# Side chain swaps in a minibinder against a bacterial methyltransferase domain

The target was a bacterial methyltransferase type 11 domain-containing protein. Its site was largely helical, combining a stretch near the N-terminus, rich in methionine and other hydrophobic residues, with a later patch of aromatic, aliphatic and acidic side chains.

Target sequence: MGILKSFFGNTRKPEGLLGRWMVAGMNRAHAEVADWGMQYLPQTGIAEIAELGCGGGRNVRALLQRYPTAKVTALDYSEISVEKTRRVNQREIQKGRCRIVQGDVSKLPFEDARFDLVTAFETVYFWPGPTESFREVYRILKPGGTFLIVNESDGMKAGDDKWLSAIDGLRIFNQAQLSGFLKEAGFCDITVYHDQKKHWLCLLAMREDS

The binder was a 65-residue miniprotein with two helices.

Starting binder sequence: MSKLSDEERRQLFWFLRMFDDLKEEVRRILKENGYDDVSEDEIEEIAKEIVKEAFEIWKEEFYKD

Backbone model:
């Protein structure tokens, strides 16, 4: 009663201010790790992009800006995320540069060999398999196409194991595990970028030419 | 209860990973305001309430309009 009432007891709820601070910090952190991973993407040769797990649409917008002549198809399991992403990117959808679909990464609603680039930001933790889902990514990539995975957790931080029981369906993979799943799915030429201090992980995996 | 979406789980994961940092920030703020003898249990309860509020704030913004 004392400390909570003395410190948080005004009508403006100090915990709400700190809560807003955390949300702002989270949004900055998510943007920072995504932009860090995007720096490793090919500069040219990218005309068709698939973004798997589009959330609120921020990274879709970033991809459209980075590749001003490319088309982005974004997919999310959640109808709400799809609708949010459409609103955020409405102008680009009207120009025919962007399309948002509801779908499941374990059975992607796309034809074989369609995309030059497939991206997944902070979503692989929840993918079925994940080798099963990575096979679907391999299938929809053109020969020579690139799959980018960016994770804000590298599976190497002490204490991460406690979150596995707290959040249903969460799996945190290290770079060796992810590389193994990608190889099982058929990917070659796997490059790993790792910020060990921040525990950020970025993998680029290629579908072989021809 | 409803099953959390992938996006909800991703945001919750971030908040929980920051929990120890949040506790240190709560401790610092309390000390600066003259509360030197706050127990670890009280600091933890304050931090839990802040995380709950942050998650609700994010949910309101994400599902808004």

All structures and binding changes here were computed by a predictive model, not measured. Each step made one or two swaps in the parent sequence, meaning the best binder up to that point, and was compared with it.

## Step 1: F to H at position 13, L to V at position 22

By the model's reckoning, this double variant was a weaker binder than the parent sequence. In the binder's first helix, F13 had nestled among target Y125, S153, W163, I167, L170 and I172, while L22 lay against target M22. The variant could not be placed reliably, so its contacts were unknown. A polar histidine in a mostly hydrophobic pocket and a shorter valine were both plausible costs, and neither was kept.

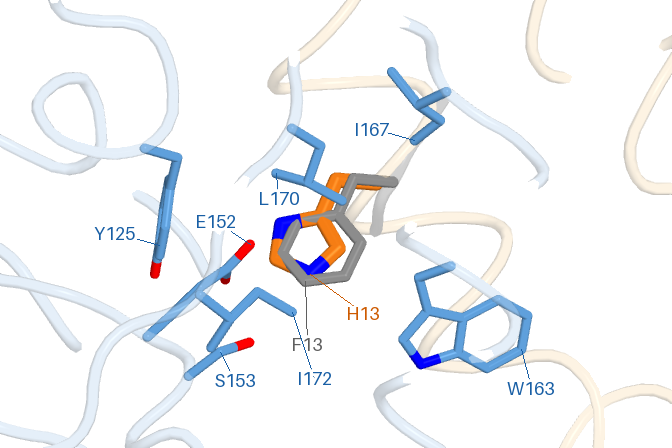
F to H at position 13, with the old side chain gray, the new one orange and target residues blue, including Y125, W163, I167 and L170. Only one of the repeated predictions is pictured each time, with dashes for its possible hydrogen bonds; only those that persist from model to model count as bonds in the text.

## Step 2: F to H at position 15, M to L at position 18

With these two first-helix swaps, predicted binding went down sharply. Binder F15 had covered target M22, V23 and M26, whereas M18 only grazed target M22. The model found no dependable arrangement for the variant. Histidine may have been too polar for that greasy surface, though the leucine could have contributed too.

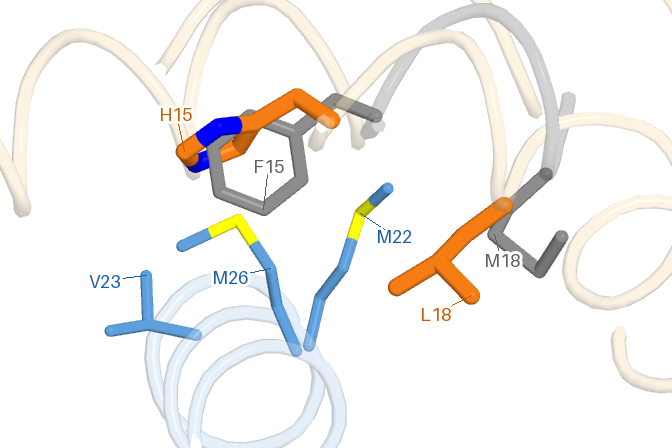
F to H at position 15 and M to L at position 18, with target M22, V23 and M26.

## Step 3: E to F at position 42

For this swap, the computed result was a gain over the parent sequence. E42, in the binder's second helix, had hardly reached target I3, but phenylalanine settled against it, probably offering a better nonpolar partner than a carboxylate.

Elsewhere, binder R17 gained a salt bridge to target E122, and binder V26 and I29 met target F7 and T11, respectively. Binder N33, V38 and I46 lost their respective contacts with target F7, I3 and L4. F42 was carried forward.

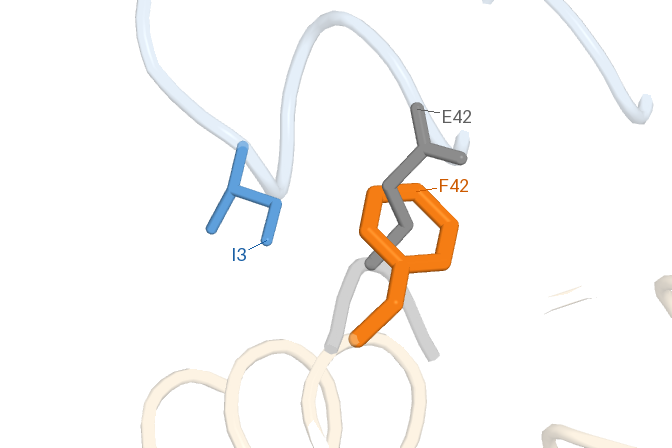
E to F at position 42, with target I3.

## Step 4: A to Y at position 54

Tyrosine here, when placed in the parent sequence, shifted predicted binding very unfavorably. Binder A54 had sat where the second helix met target G19 and M22. Glycine has no side chain, so a facing alanine lets two helices approach closely. A tyrosine ring probably could not fit, and the variant had no trustworthy placement.

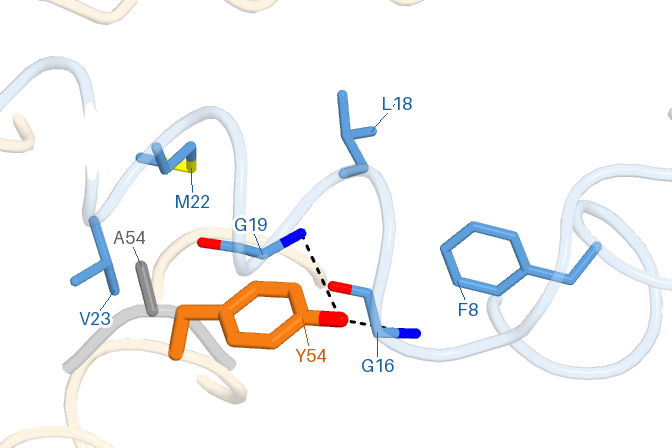
A to Y at position 54, with target residues including L18, G19, M22 and V23.

## Step 5: F to I at position 19

Introduced into the binder's first helix, this swap gave a predicted affinity that was conserved. F19 had rested against target W163, which isoleucine only brushed. Binder R10 gained a hydrogen bond to the backbone of target E122, while binder E53 came near the like-charged target E15. Either these changes offset each other or the ring mattered little. The parent sequence kept F19.

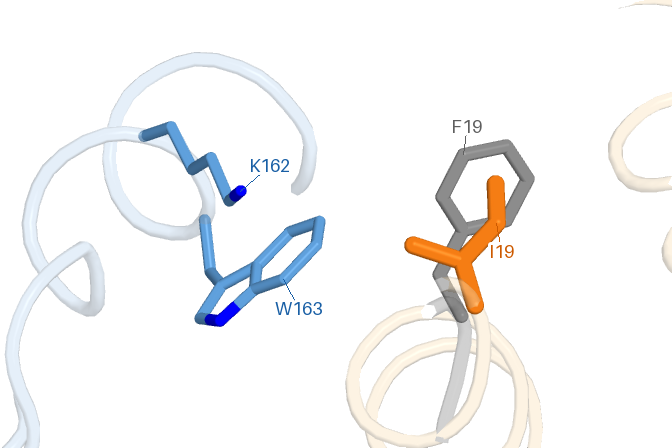
F to I at position 19, with target K162 and W163.

## Step 6: S to V at position 2

The model judged this variant about as good a binder as the parent sequence. S2, in the binder's opening loop, had only skimmed target D168, and valine found no lasting partner. The position seemed peripheral, and serine stayed.

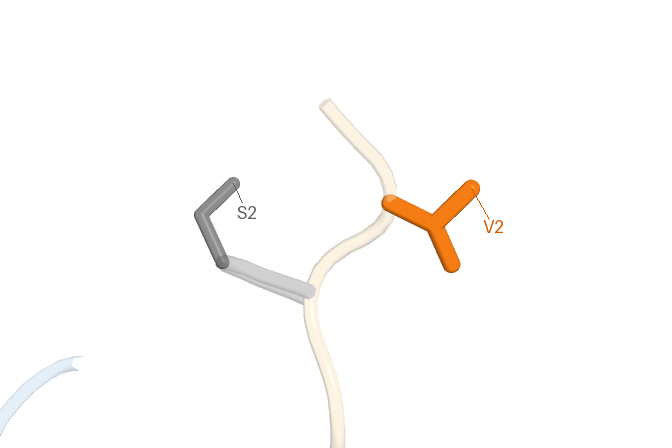
S to V at position 2, with the old binder laid onto the new pose and no target residue close enough to draw.

## Step 7: E to D at position 7

With this first-helix swap, predicted binding stayed put. Binder E7 had leaned on target G55. The shorter aspartate formed a hydrogen bond with target S81 but sat near the negative target D76, and binder Q11 lost its hydrogen bond to target H30. Gains and costs may have cancelled, and the swap was not kept.

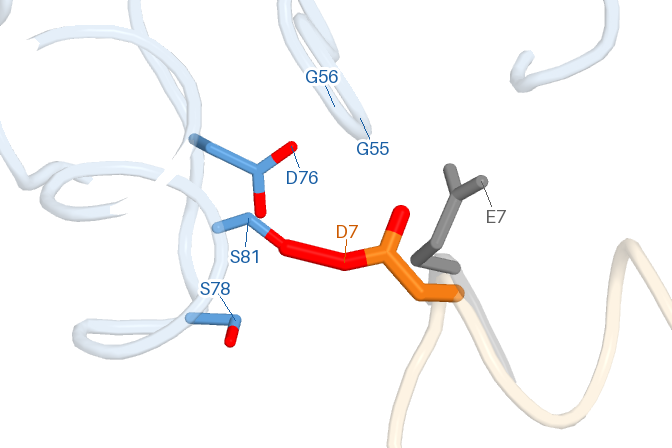
E to D at position 7, with target residues including G55, D76 and S81.

## Step 8: D to E at position 65

The computed result for this swap was parity with the parent sequence, which kept D65. That terminal binder residue had made glancing contact with target R87, and glutamate made no consistent contact at all. The salt bridge between binder R17 and target E122 also disappeared, hinting that it was dispensable.

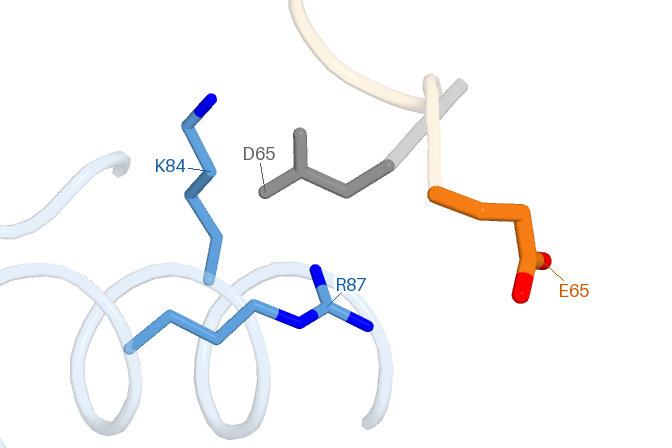
D to E at position 65, with target K84 and R87.

## Step 9: A to L at position 54

Placing leucine at this position shifted modelled binding strongly for the worse. Alanine's snug fit against target G19 and M22 gave way to a complex the model could not settle on. Since an aliphatic side chain fared as tyrosine had, bulk was the likely problem.

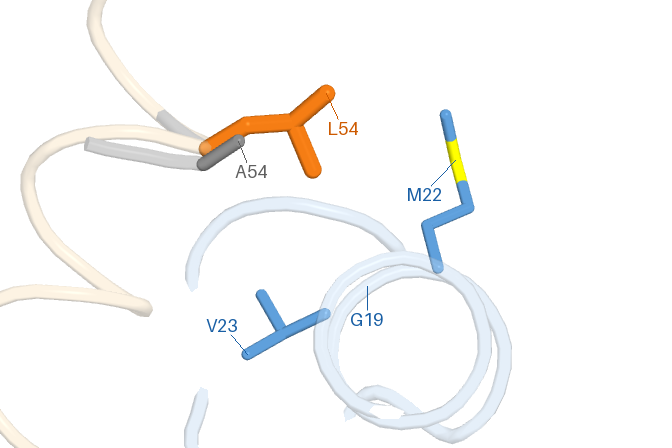
A to L at position 54, with target G19, M22 and V23.

## Step 10: I to N at position 29, A to L at position 54

Introduced together, these swaps left predicted affinity severely compromised. I29, in the binder's first helix, had contacted target F7, T11, K13 and L18, and A54 had faced target G19 and M22. No reliable structure of the complex emerged. Leucine at 54 had already caused a large loss alone, so the effect of the polar asparagine could not be read.

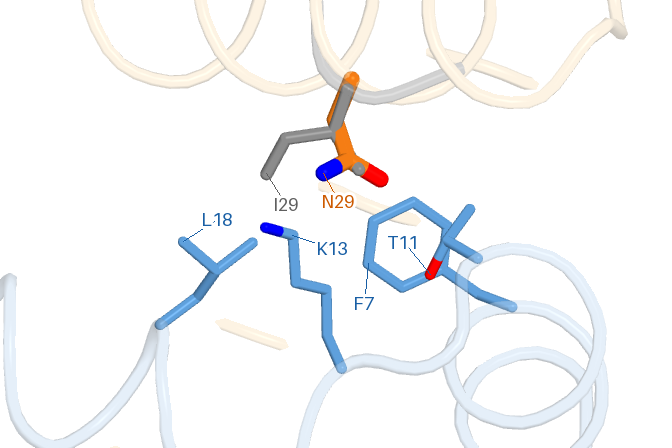
I to N at position 29, with the variant laid onto the earlier design's pose beside target F7, T11, K13 and L18.

## Step 11: W to F at position 14, I to E at position 57

By the model's estimate, this variant was a far weaker binder than the parent sequence. W14, in the binder's first helix, had lain against target G25, M26, A29 and H30 and donated a hydrogen bond to target E152. Phenylalanine touched target M26, H30 and E122 but lacked the indole NH for that bond.

In the second helix, I57 had covered target G19, R20 and V23, whereas glutamate scarcely reached R20 despite its opposite charge. Binder I29 and Y35 also lost contacts, while binder M18 and L22 gained some. Either swap could have driven the loss.

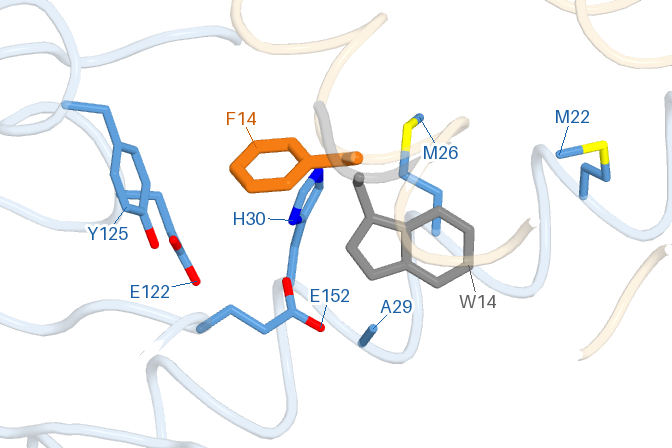
W to F at position 14, with target residues including M26, H30, E122 and E152.

## Step 12: R to K at position 9

Predicted binding held steady with this first-helix swap. Like arginine, lysine lay along target F126 and I167 and hydrogen-bonded to the backbone of target D168, suggesting that either long, positive side chain could serve. Binder D6 gained contact with target F126, and binder R17 lost its salt bridge to target E122. The parent sequence was unchanged.

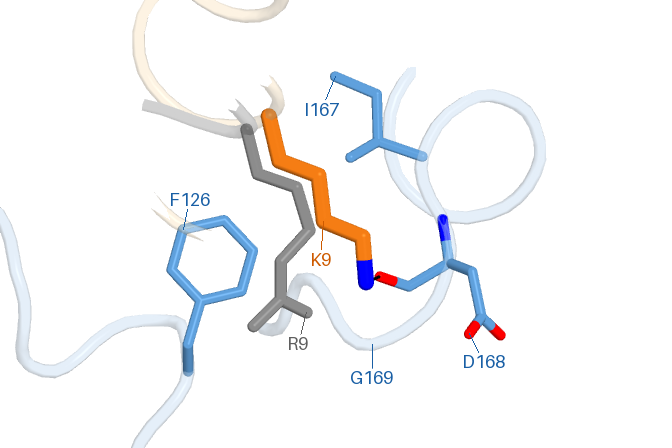
R to K at position 9, with target F126, I167, D168 and G169.

## Step 13: F to L at position 15

For this swap, the prediction was a gain in binding over the parent sequence. Leucine kept phenylalanine's contacts with target M22 and M26 but gave up target V23. Binder R17 came against target W163 and lost its salt bridge to target E122, and binder E53 lost a hydrogen bond to the backbone of target G16.

These contacts did not readily explain the gain, although a smaller hydrophobic side chain may have fitted the methionines more comfortably. L15 was carried forward alongside F42.

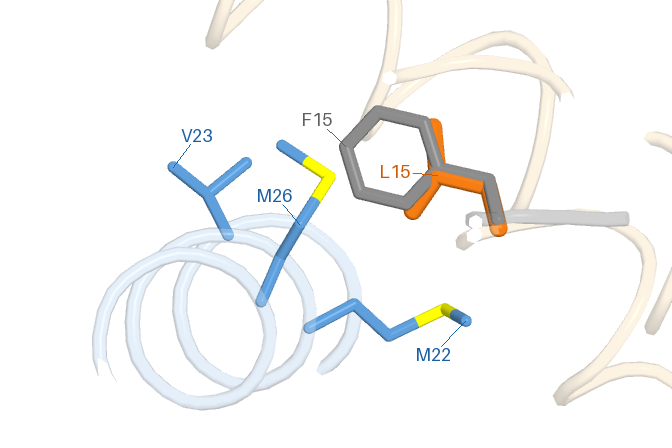
F to L at position 15, with target M22, V23 and M26.

## Step 14: L to S at position 12, I to M at position 50

Placed in the parent sequence, this pair produced a large unfavorable shift in predicted binding. L12, in the binder's first helix, had pressed against target I167, which the small, polar serine only grazed. In the second helix, methionine at 50 kept target L18 but exchanged target L4 for M22.

Binder L15 lost target M22, and binder A54 lost target G19. Methionine may have crowded these residues, or serine may have left a hydrophobic gap, but the two effects were not separated.

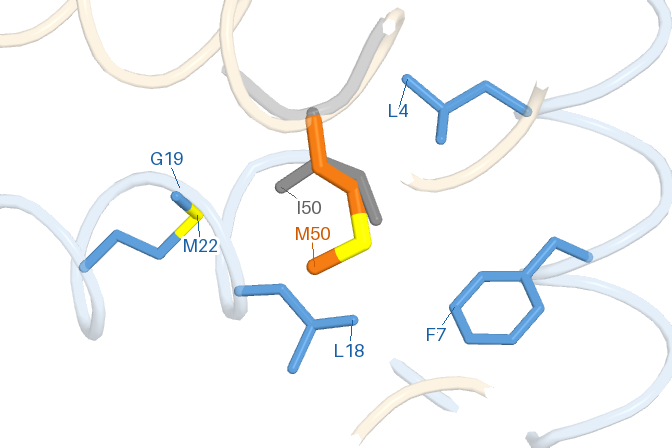
I to M at position 50, with target residues including L4, L18, G19 and M22.

## Step 15: E to K at position 25

Introduced into the first helix, this charge reversal left the expected affinity about the same. Binder E25 had no stable partner, while lysine reached target L18 and W21. Binder E53 also regained its hydrogen bond to the backbone of target G16. The added contacts brought no evident benefit, and the swap was set aside.

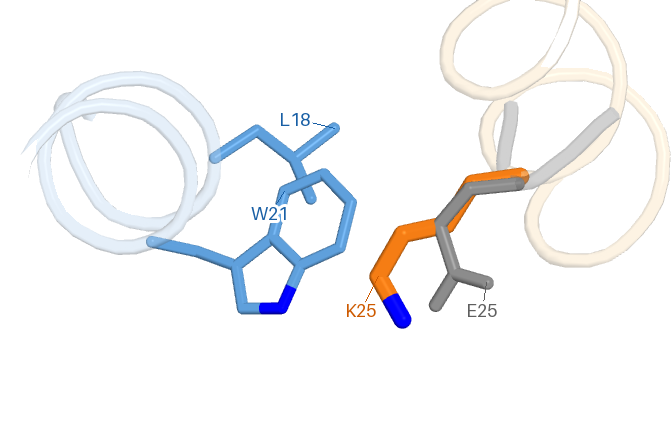
E to K at position 25, with target L18 and W21.

## Step 16: R to K at position 9, M to Q at position 18

The model rated this variant a stronger binder than the parent sequence. Binder K9 preserved arginine's contacts and also rested against target D168. Binder Q18 made fuller contact with target M22 than methionine had. Nearby, binder R10 gained target F126, binder L16 lost target I167, and binder F13 traded target Y125 and S153 for D160 and L164.

Lysine alone had been neutral in an earlier parent sequence, which pointed toward glutamine or the combination, but glutamine was never tried alone. It may have suited an interface edge, offering methylenes for packing and an amide compatible with water. Both swaps were carried forward.

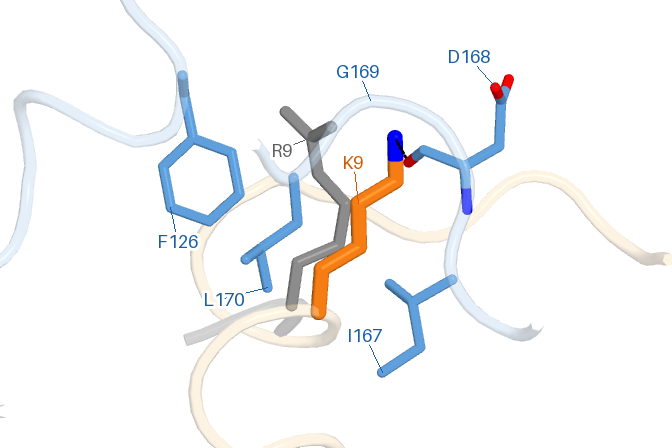
R to K at position 9, with target residues including F126, I167, D168 and L170.

## Step 17: E to S at position 7, D to N at position 65

With these two swaps, predicted binding stayed about where it was. Serine lost binder E7's faint contact with target G55, while asparagine just reached target R87, where binder D65 had lacked a regular partner. Neither negative charge seemed important, and the swaps were not kept.

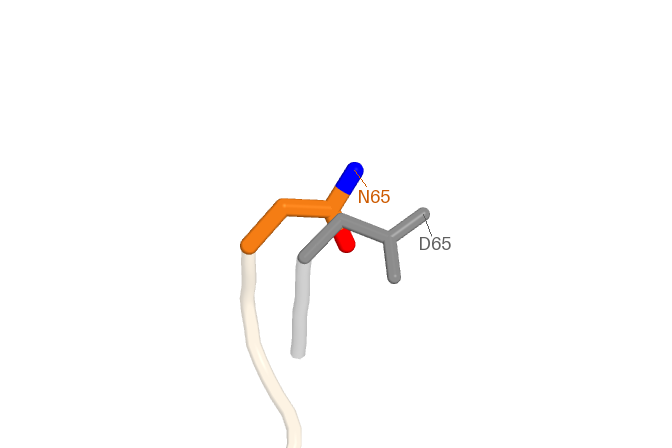
D to N at position 65, with no target residue close enough to draw.

## The final design

The best design came from step 16 and was predicted to bind far better than the start, with a confidently modelled interface. It carried R to K at position 9, F to L at position 15, M to Q at position 18 and E to F at position 42.

Final binder sequence: MSKLSDEEKRQLFWLLRQFDDLKEEVRRILKENGYDDVSEDFIEEIAKEIVKEAFEIWKEEFYKD

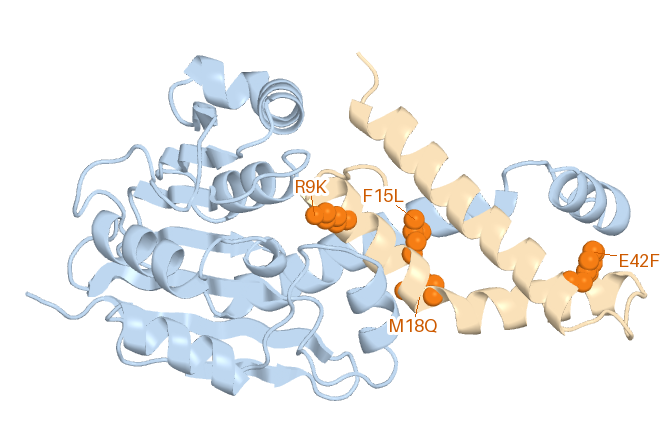
The whole final complex, with the target pale blue, the binder pale orange and side chains that differ from the start as orange spheres.

## What this target wants from a binder

The predictions favored hydrophobic side chains sized to fit the target's N-terminal stretch. Single swaps gave the clearest evidence: phenylalanine at binder position 42 against target I3, leucine at 15 against target M22 and M26, and a small alanine at 54 opposite target G19.

The best models also retained binder L12 and F13 against the patch around target W163 and I167, binder W14 with its hydrogen bond to target E152, and aliphatic residues at binder positions 22, 29, 50 and 57. These were changed only in pairs, so their individual importance was less certain. Binder position 9 accepted arginine or lysine reaching the backbone of target D168, and lysine there was favored together with glutamine at 18.

Swaps at binder positions 2, 7, 19, 25 and 65 made little predicted difference. The predictions argued tentatively against polar replacements in the hydrophobic contact face, and most firmly against bulk at position 54.